# Designing a minibinder for RNA polymerase subunit omega

The target is DNA-directed RNA polymerase subunit omega from Geobacillus kaustophilus.

Target sequence: MLYPSIDLLMQKVDSKYKLVTVVAKRARELQDGAELMVKKPVSKKFVGQALEEIAGDKVELVEEEK

Starting binder: SDDLRAIMIYARLSLFEPVLGKYDELYDNILKRVVAGASWDSLKDFVKDNRDAVKDLIDDIEDEYPDNDDGKDVVSSVRSILKEV

Modelled complex:
């Protein structure tokens, strides 16, 4: 179990599907060298850091299809 | 929470795309379990019902990414589920 809580994360995204896909996408971006948007991360691992970004409103959650 | 555990497993697996290409159907079924209402229990049941394929997946991750911390975590998590029997 990693910080942040599931209750907090679900306040930021409105479905488990969105949470899962956003976390996976962001973790891969961080692995590929993207700048971490959390100054003092609790987690040293990519998926945990992505979750901290979501909890801190650092990740854009809008998906648009054109 | 237990649902977060399921989400973490799926998200960590996503980091290992070259390995996942051999396991497309298995990976898709994992997503279905992760988004289910009791996702941790559902994922554990799926892992136990598909023990051989899941073992092959995590063995490949460990072999291809032995020094990756997210890989070590997902391998450990899945092996822990398999030990619960």
């Amino acid at each position: 179990m990693l910080y942040p809580s599931i209750d907090l994360l679900m306040q930021k995204v409105d479905s488990k599907y969105k949470l899962v896909t956003v976390v996976a996408k962001r973790a891969r971006e961080l692995q590929d060298g993207a700048e971490l948007m959390v100054k003092k991360p609790v987690s040293k691992k990519f998926v945990g850091q992505a979750l901290e970004e979501i909890a801190g409103d650092k990740v854009e959650l809008v998906e648009e299809e054109k | 929470s237990d649902d977060l555990r399921a989400i973490m497993i799926y998200a960590r697996l996503s980091l290992f795309e070259p390995v996942l290409g051999k396991y497309d159907e298995l990976y898709d079924n994992i997503l279905k379990r992760v988004v289910a209402g009791a996702s941790w229990d559902s994922l554990k049941d799926f892992v136990k019902d598909n023990r051989d394929a899941v073992k092959d997946l995590i063995d490949d991750i460990e072999d291809e990414y032995p020094d990756n911390d997210d890989g070590k975590d997902v391998v450990s998590s899945v092996r822990s589920i398999l030990k619960e029997v």

All structures and binding outcomes here are computed predictions, not measurements.

## Variant 1

Problem: What does Y10F do in the binder's first helix?

Solution: It underperforms the starting design in silico. Tyr10 rests against target Val20; with its hydroxyl removed, no reliable pose emerges, leaving the cause unclear.

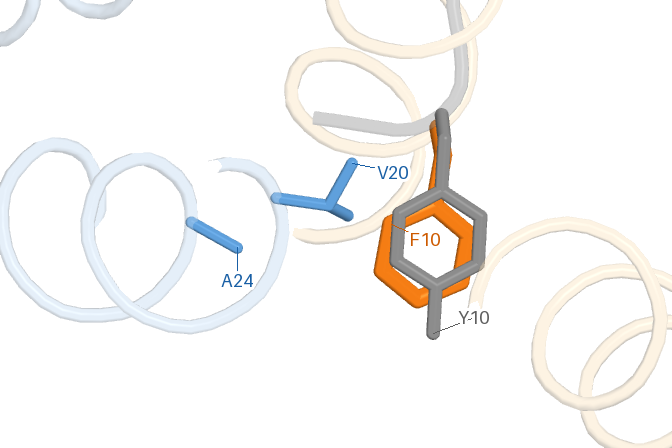
Y10F near target Val20 and Ala24, with the old side chain gray, the new orange and target residues blue. Here and below, any dashes link polar atoms that lie close in one sampled model; the text counts only contacts that most of the models share.

## Variant 2

Problem: How do S14M and L15Y (helix 1) fare with D73W (helix 5)?

Solution: Predicted binding is far weaker, with no dependable pose. Leu15 had fitted against target Ala27, Arg28 and Gln31, and Asp73 had formed a salt bridge with target Lys45. Added bulk or lost charge could be responsible.

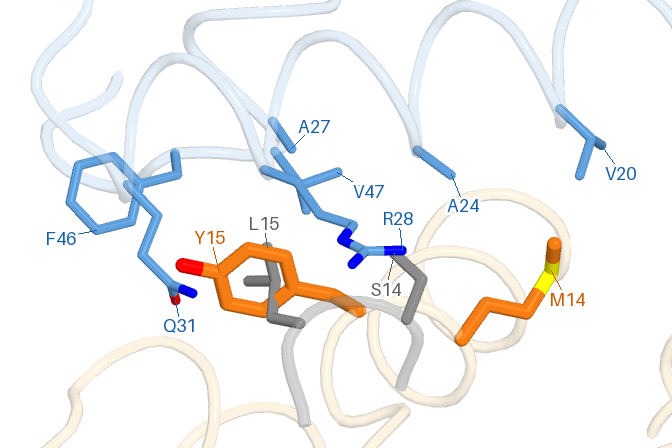
L15Y and S14M overlaid on the earlier pose, near target Ala24, Ala27, Arg28 and Gln31.

## Variant 3

Problem: What about L15M alone?

Solution: Predicted affinity increases, making this the incumbent. Met15 keeps target Ala27 and Gln31, gives up Arg28 and a backbone hydrogen bond to Gln31, and reaches Ala24 and Phe46. Its flexible, unbranched chain probably fits this largely nonpolar patch better.

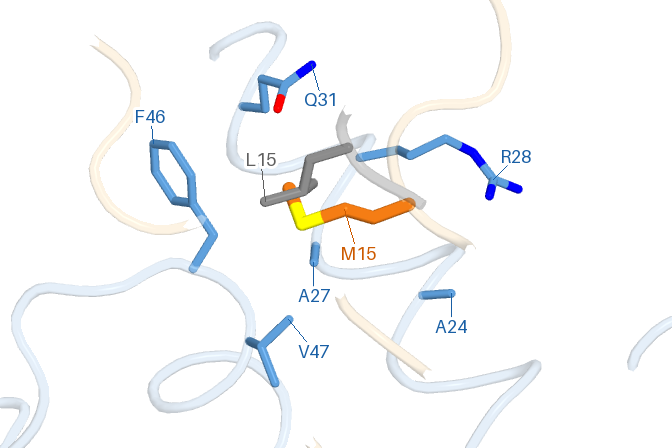
L15M beside target Ala24, Ala27, Gln31 and Phe46.

## Variant 4

Problem: What follows from R12K and M15A (helix 1) plus D70L (helix 5)?

Solution: The variant ranks far worse and cannot be placed confidently. Alanine lacks Met15's reach, and leucine cannot reproduce Asp70's hydrogen bonds to the backbone of target Phe46 and Val47. Either loss might matter, as might replacing Arg12 beside target Val47.

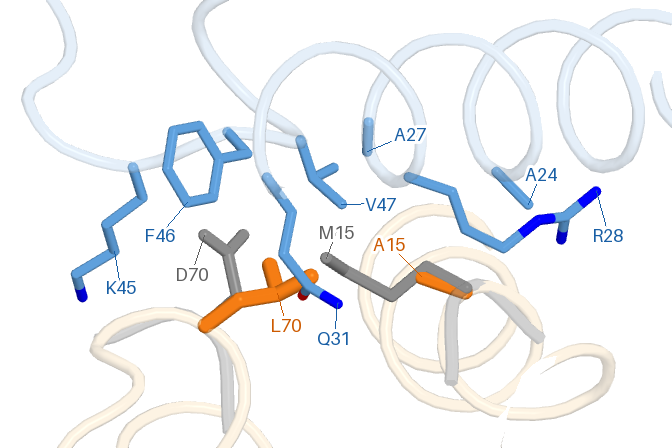
M15A and D70L overlaid on the earlier pose, near target Ala27, Phe46 and Val47.

## Variant 5

Problem: How does M15L perform with E17R in helix 2?

Solution: Predicted binding is weaker. Leu15 misses target Ala24, Gln31 and Phe46. Glu17's salt bridge to target Arg28 disappears, and the like-charged Arg17 finds no lasting partner.

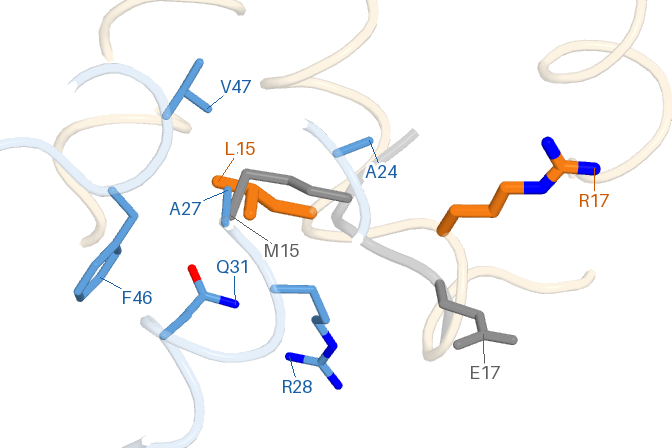
M15L and E17R near target Ala27 and Arg28.

## Variant 6

Problem: What happens with M8F (helix 1) and A38W (a loop)?

Solution: The pair is expected to hurt greatly. Phe8 adds target Gly48 to Val47 and Leu51, but Trp38 only grazes target Lys16, where alanine nestled. Binder Met15 loses target Ala24, and the Arg28 salt bridge breaks, suggesting that the rings shift the binder.

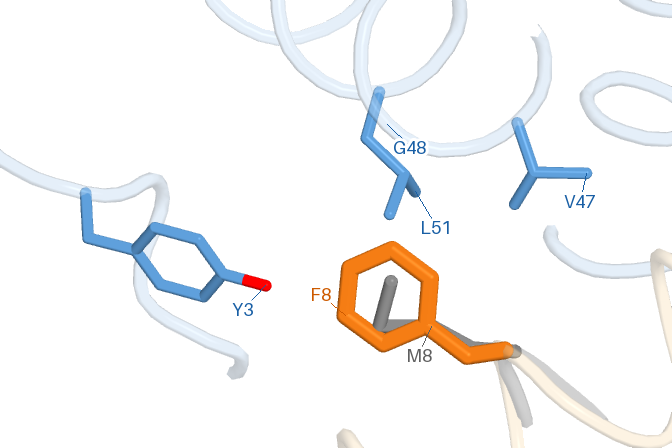
M8F beside target Val47, Gly48 and Leu51.

## Variant 7

Problem: Does S14Q in helix 1 change anything?

Solution: Predicted affinity is essentially unchanged, so the incumbent stays. Gln14 retains the backbone hydrogen bond to target Arg28 and gains Ala24, perhaps offsetting the loss of binder Glu17's salt bridge.

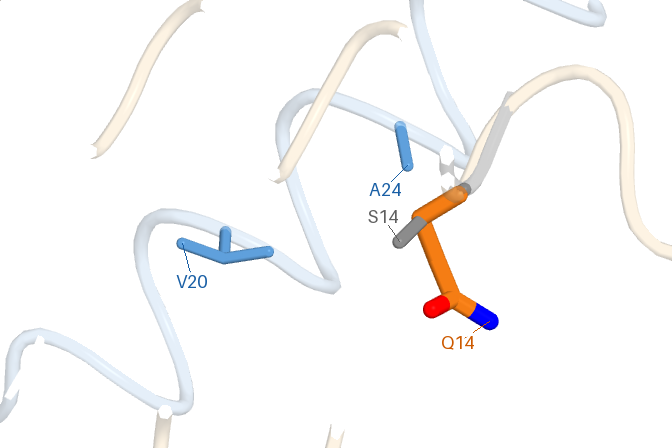
S14Q near target Val20 and Ala24.

## Variant 8

Problem: What do A11W (helix 1) and L31R (helix 3) do?

Solution: They underperform badly in silico, yielding no trustworthy pose. Ala11 had sat against target Val23 and Val47, probably leaving little room for tryptophan. Arginine also puts charge where binder Leu31 had touched target Tyr17.

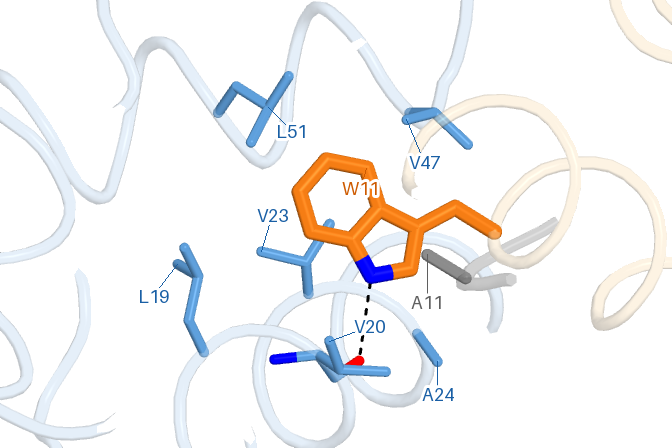
A11W among target Val23, Ala24 and Val47.

## Variant 9

Problem: How do S14L (helix 1) and V35K (helix 3) compare with the incumbent?

Solution: They outperform it in silico and are carried forward. Leu14 preserves the backbone hydrogen bond to target Arg28, and Lys35, like valine, leans on target Tyr17. Binder Ala11 regains target Ala24, hinting at closer seating, though neither swap can be credited alone.

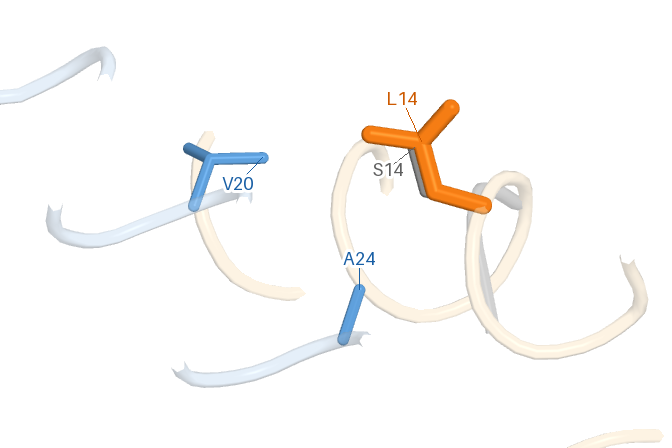
S14L near target Val20 and Ala24.

## Variant 10

Problem: What comes of two loop swaps, F16L and A38Q?

Solution: Predicted affinity decreases. Position 16 only brushes target Gln31 either way, while Gln38 meets target Lys16 more fully than alanine did. Binder Asn68 loses its hydrogen bond to Gln31, which may outweigh that gain.

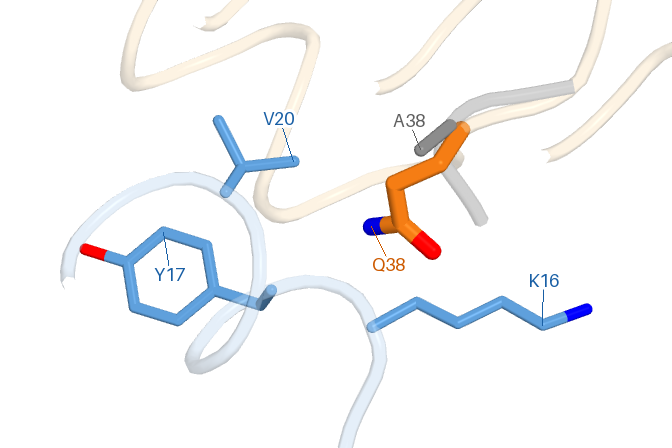
A38Q near target Lys16, Tyr17 and Val20.

## Variant 11

Problem: How does Y10F fare alongside D3L, also in helix 1?

Solution: The variant ranks about level and is not kept. Leu3 trades a salt bridge with target Lys16 for packing against Ile6 and Lys16, while Phe10 eases away from target Val20. New nonpolar contact may compensate, and Tyr10's hydroxyl appears dispensable in this setting.

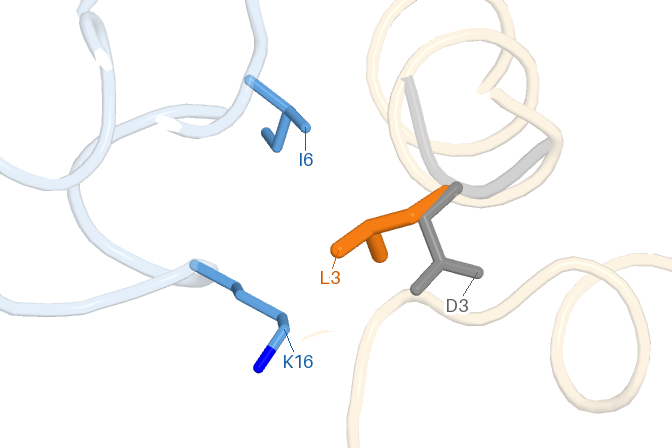
D3L beside target Ile6 and Lys16.

## Variant 12

Problem: What results from M8L and L14F (helix 1) with D69V (helix 5)?

Solution: Predicted binding is much weaker. Leu8 loses target Val47, Phe14 reaches target Val20, and Val69 still touches target Lys45. Binder Ala11 leaves target Ala24, Met15 leaves target Gln31, and Glu17's salt bridge breaks, so helix 1 may be displaced.

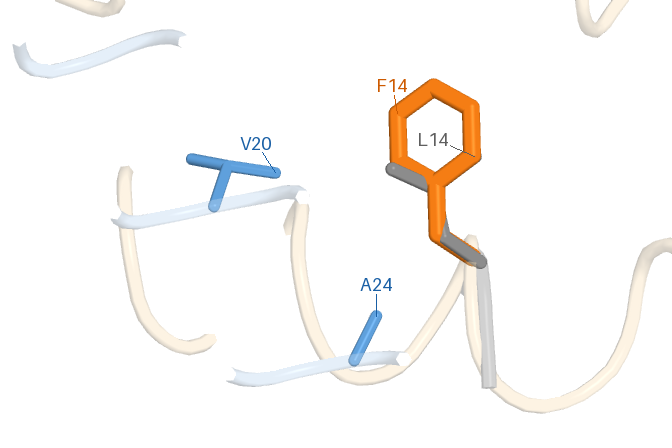
L14F near target Val20 and Ala24.

## Variant 13

Problem: What is the effect of I7E and Y10K in helix 1?

Solution: Predicted affinity falls sharply. Glu7 loses target Leu19, and both new residues lie against target Val20, where burying charge is probably costly. Binder Ala11 also separates from target Ala24 and Val47.

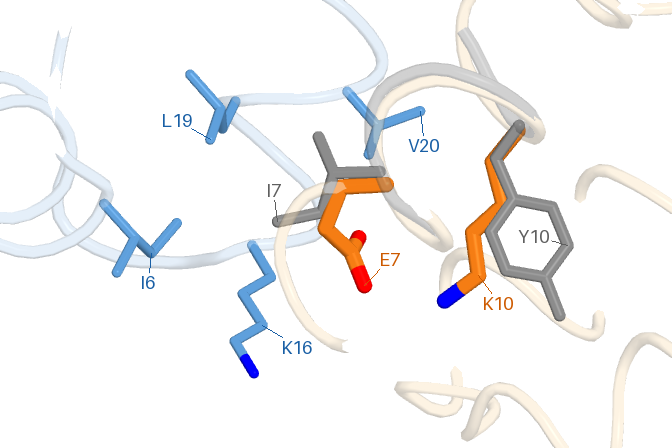
I7E and Y10K near target Lys16, Leu19 and Val20.

## Variant 14

Problem: Does V34L in helix 3 matter?

Solution: It is expected to make little difference and is not adopted. Leucine covers target Tyr17 and Val20 as valine does, suggesting room for either, although binder Ala11 loses target Ala24.

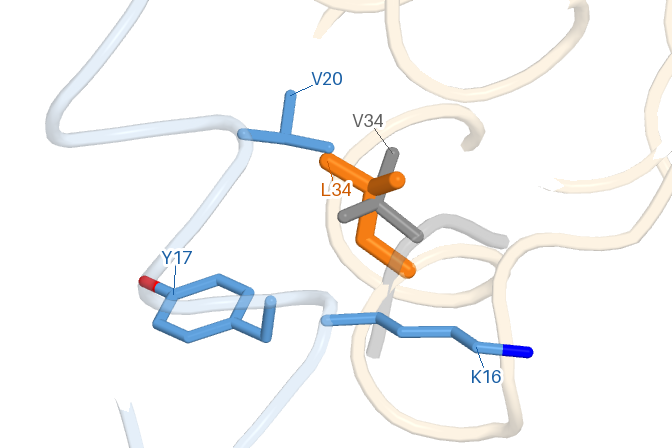
V34L beside target Tyr17 and Val20.

## Variant 15

Problem: How do M8Q (helix 1), D63K (helix 4) and N68S (a loop) perform?

Solution: The trio ranks better and becomes the incumbent. Gln8 keeps target Val47 and Leu51, Ser68 keeps the hydrogen bond to target Gln31, and position 63 still has no stable partner. Binder Met15 loses target Phe46, and Leu14 its backbone hydrogen bond, so the contacts do not explain the gain.

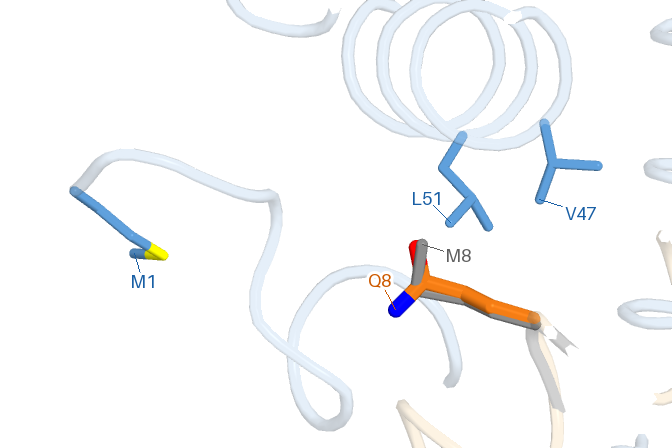
M8Q near target Met1, Val47 and Leu51.

## Variant 16

Problem: What about R12A (helix 1), Y65E (a loop) and G71A (helix 5)?

Solution: Predicted binding holds steady, and the incumbent remains. Ala12 largely withdraws from target Val47, while positions 65 and 71 make little or no contact before or after. Binder Met15 exchanges target Ala24 for Phe46, and Glu17's salt bridge goes, suggesting that neither this bridge nor Arg12 is essential.

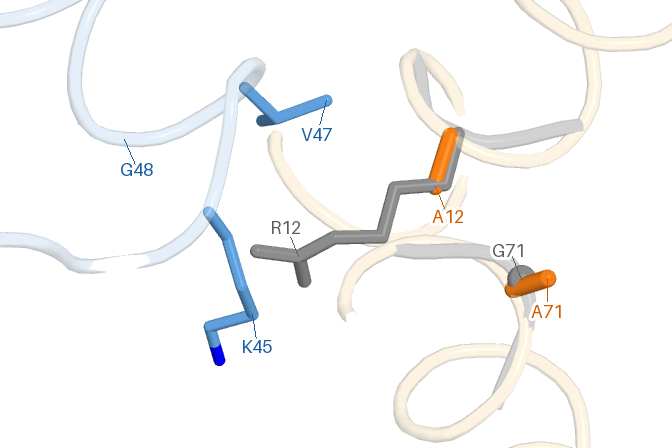
R12A and G71A near target Lys45, Val47 and Gly48.

## Variant 17

Problem: How do I7V and M15Q in helix 1 fare?

Solution: They underperform in silico. The shorter Val7 loses target Lys16. Gln15 hydrogen-bonds to target Gln31 but leaves Ala24, while binder Ser68 loses its own bond to Gln31. The new polar contact apparently cannot repay the lost packing.

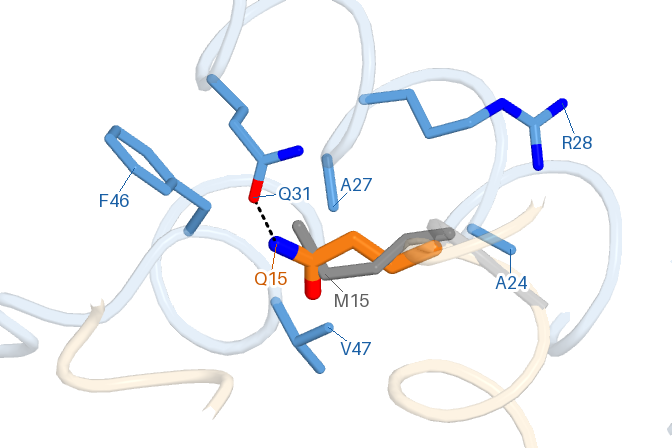
M15Q near target Ala24, Ala27, Arg28 and Gln31.

## What the predictions favor

Variant 15 is the overall best, carrying M8Q, S14L, L15M, V35K, D63K and N68S. It ranks far better than the start in silico, with a confidently modelled interface.

Final binder: SDDLRAIQIYARLLMFEPVLGKYDELYDNILKRVKAGASWDSLKDFVKDNRDAVKDLIDDIEKEYPDSDDGKDVVSSVRSILKEV

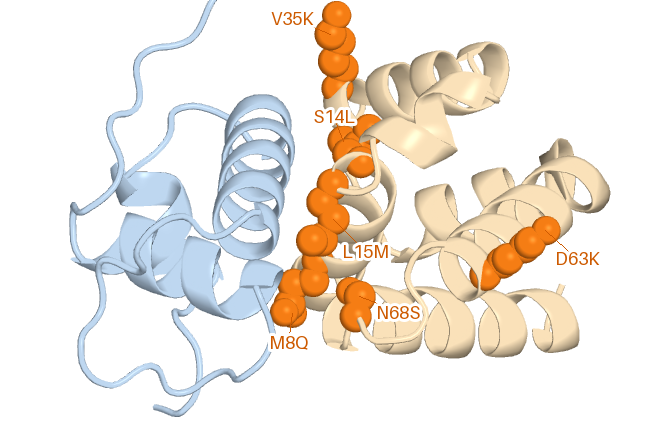
The final complex, with the target pale blue, the binder pale orange and changed side chains as orange spheres.

The predictions favor a close, largely nonpolar fit along binder helix 1: isoleucine at 7 against target Leu19 and Val20, a small residue at 11 against target Val23, Ala24 and Val47, and methionine at 15 against target Ala24, Ala27, Arg28 and Gln31. Only L15M improves the ranking as a lone swap. Position 8 accepts methionine or glutamine beside target Val47 and Leu51, and position 34 takes valine or leucine against target Tyr17 and Val20.

Around this core, binder Asp70 hydrogen-bonds to the backbone of target Phe46 and Val47, Asp73 pairs with target Lys45, and Ser68 bonds to target Gln31. The salt bridges from binder Asp3 and Glu17 seem more negotiable.

The predictions disfavor aromatic rings at binder positions 8, 11, 14 and 15, charges at 7 and 10, and nonpolar replacements for Asp70 or Asp73, although each of these warnings rests on combined swaps.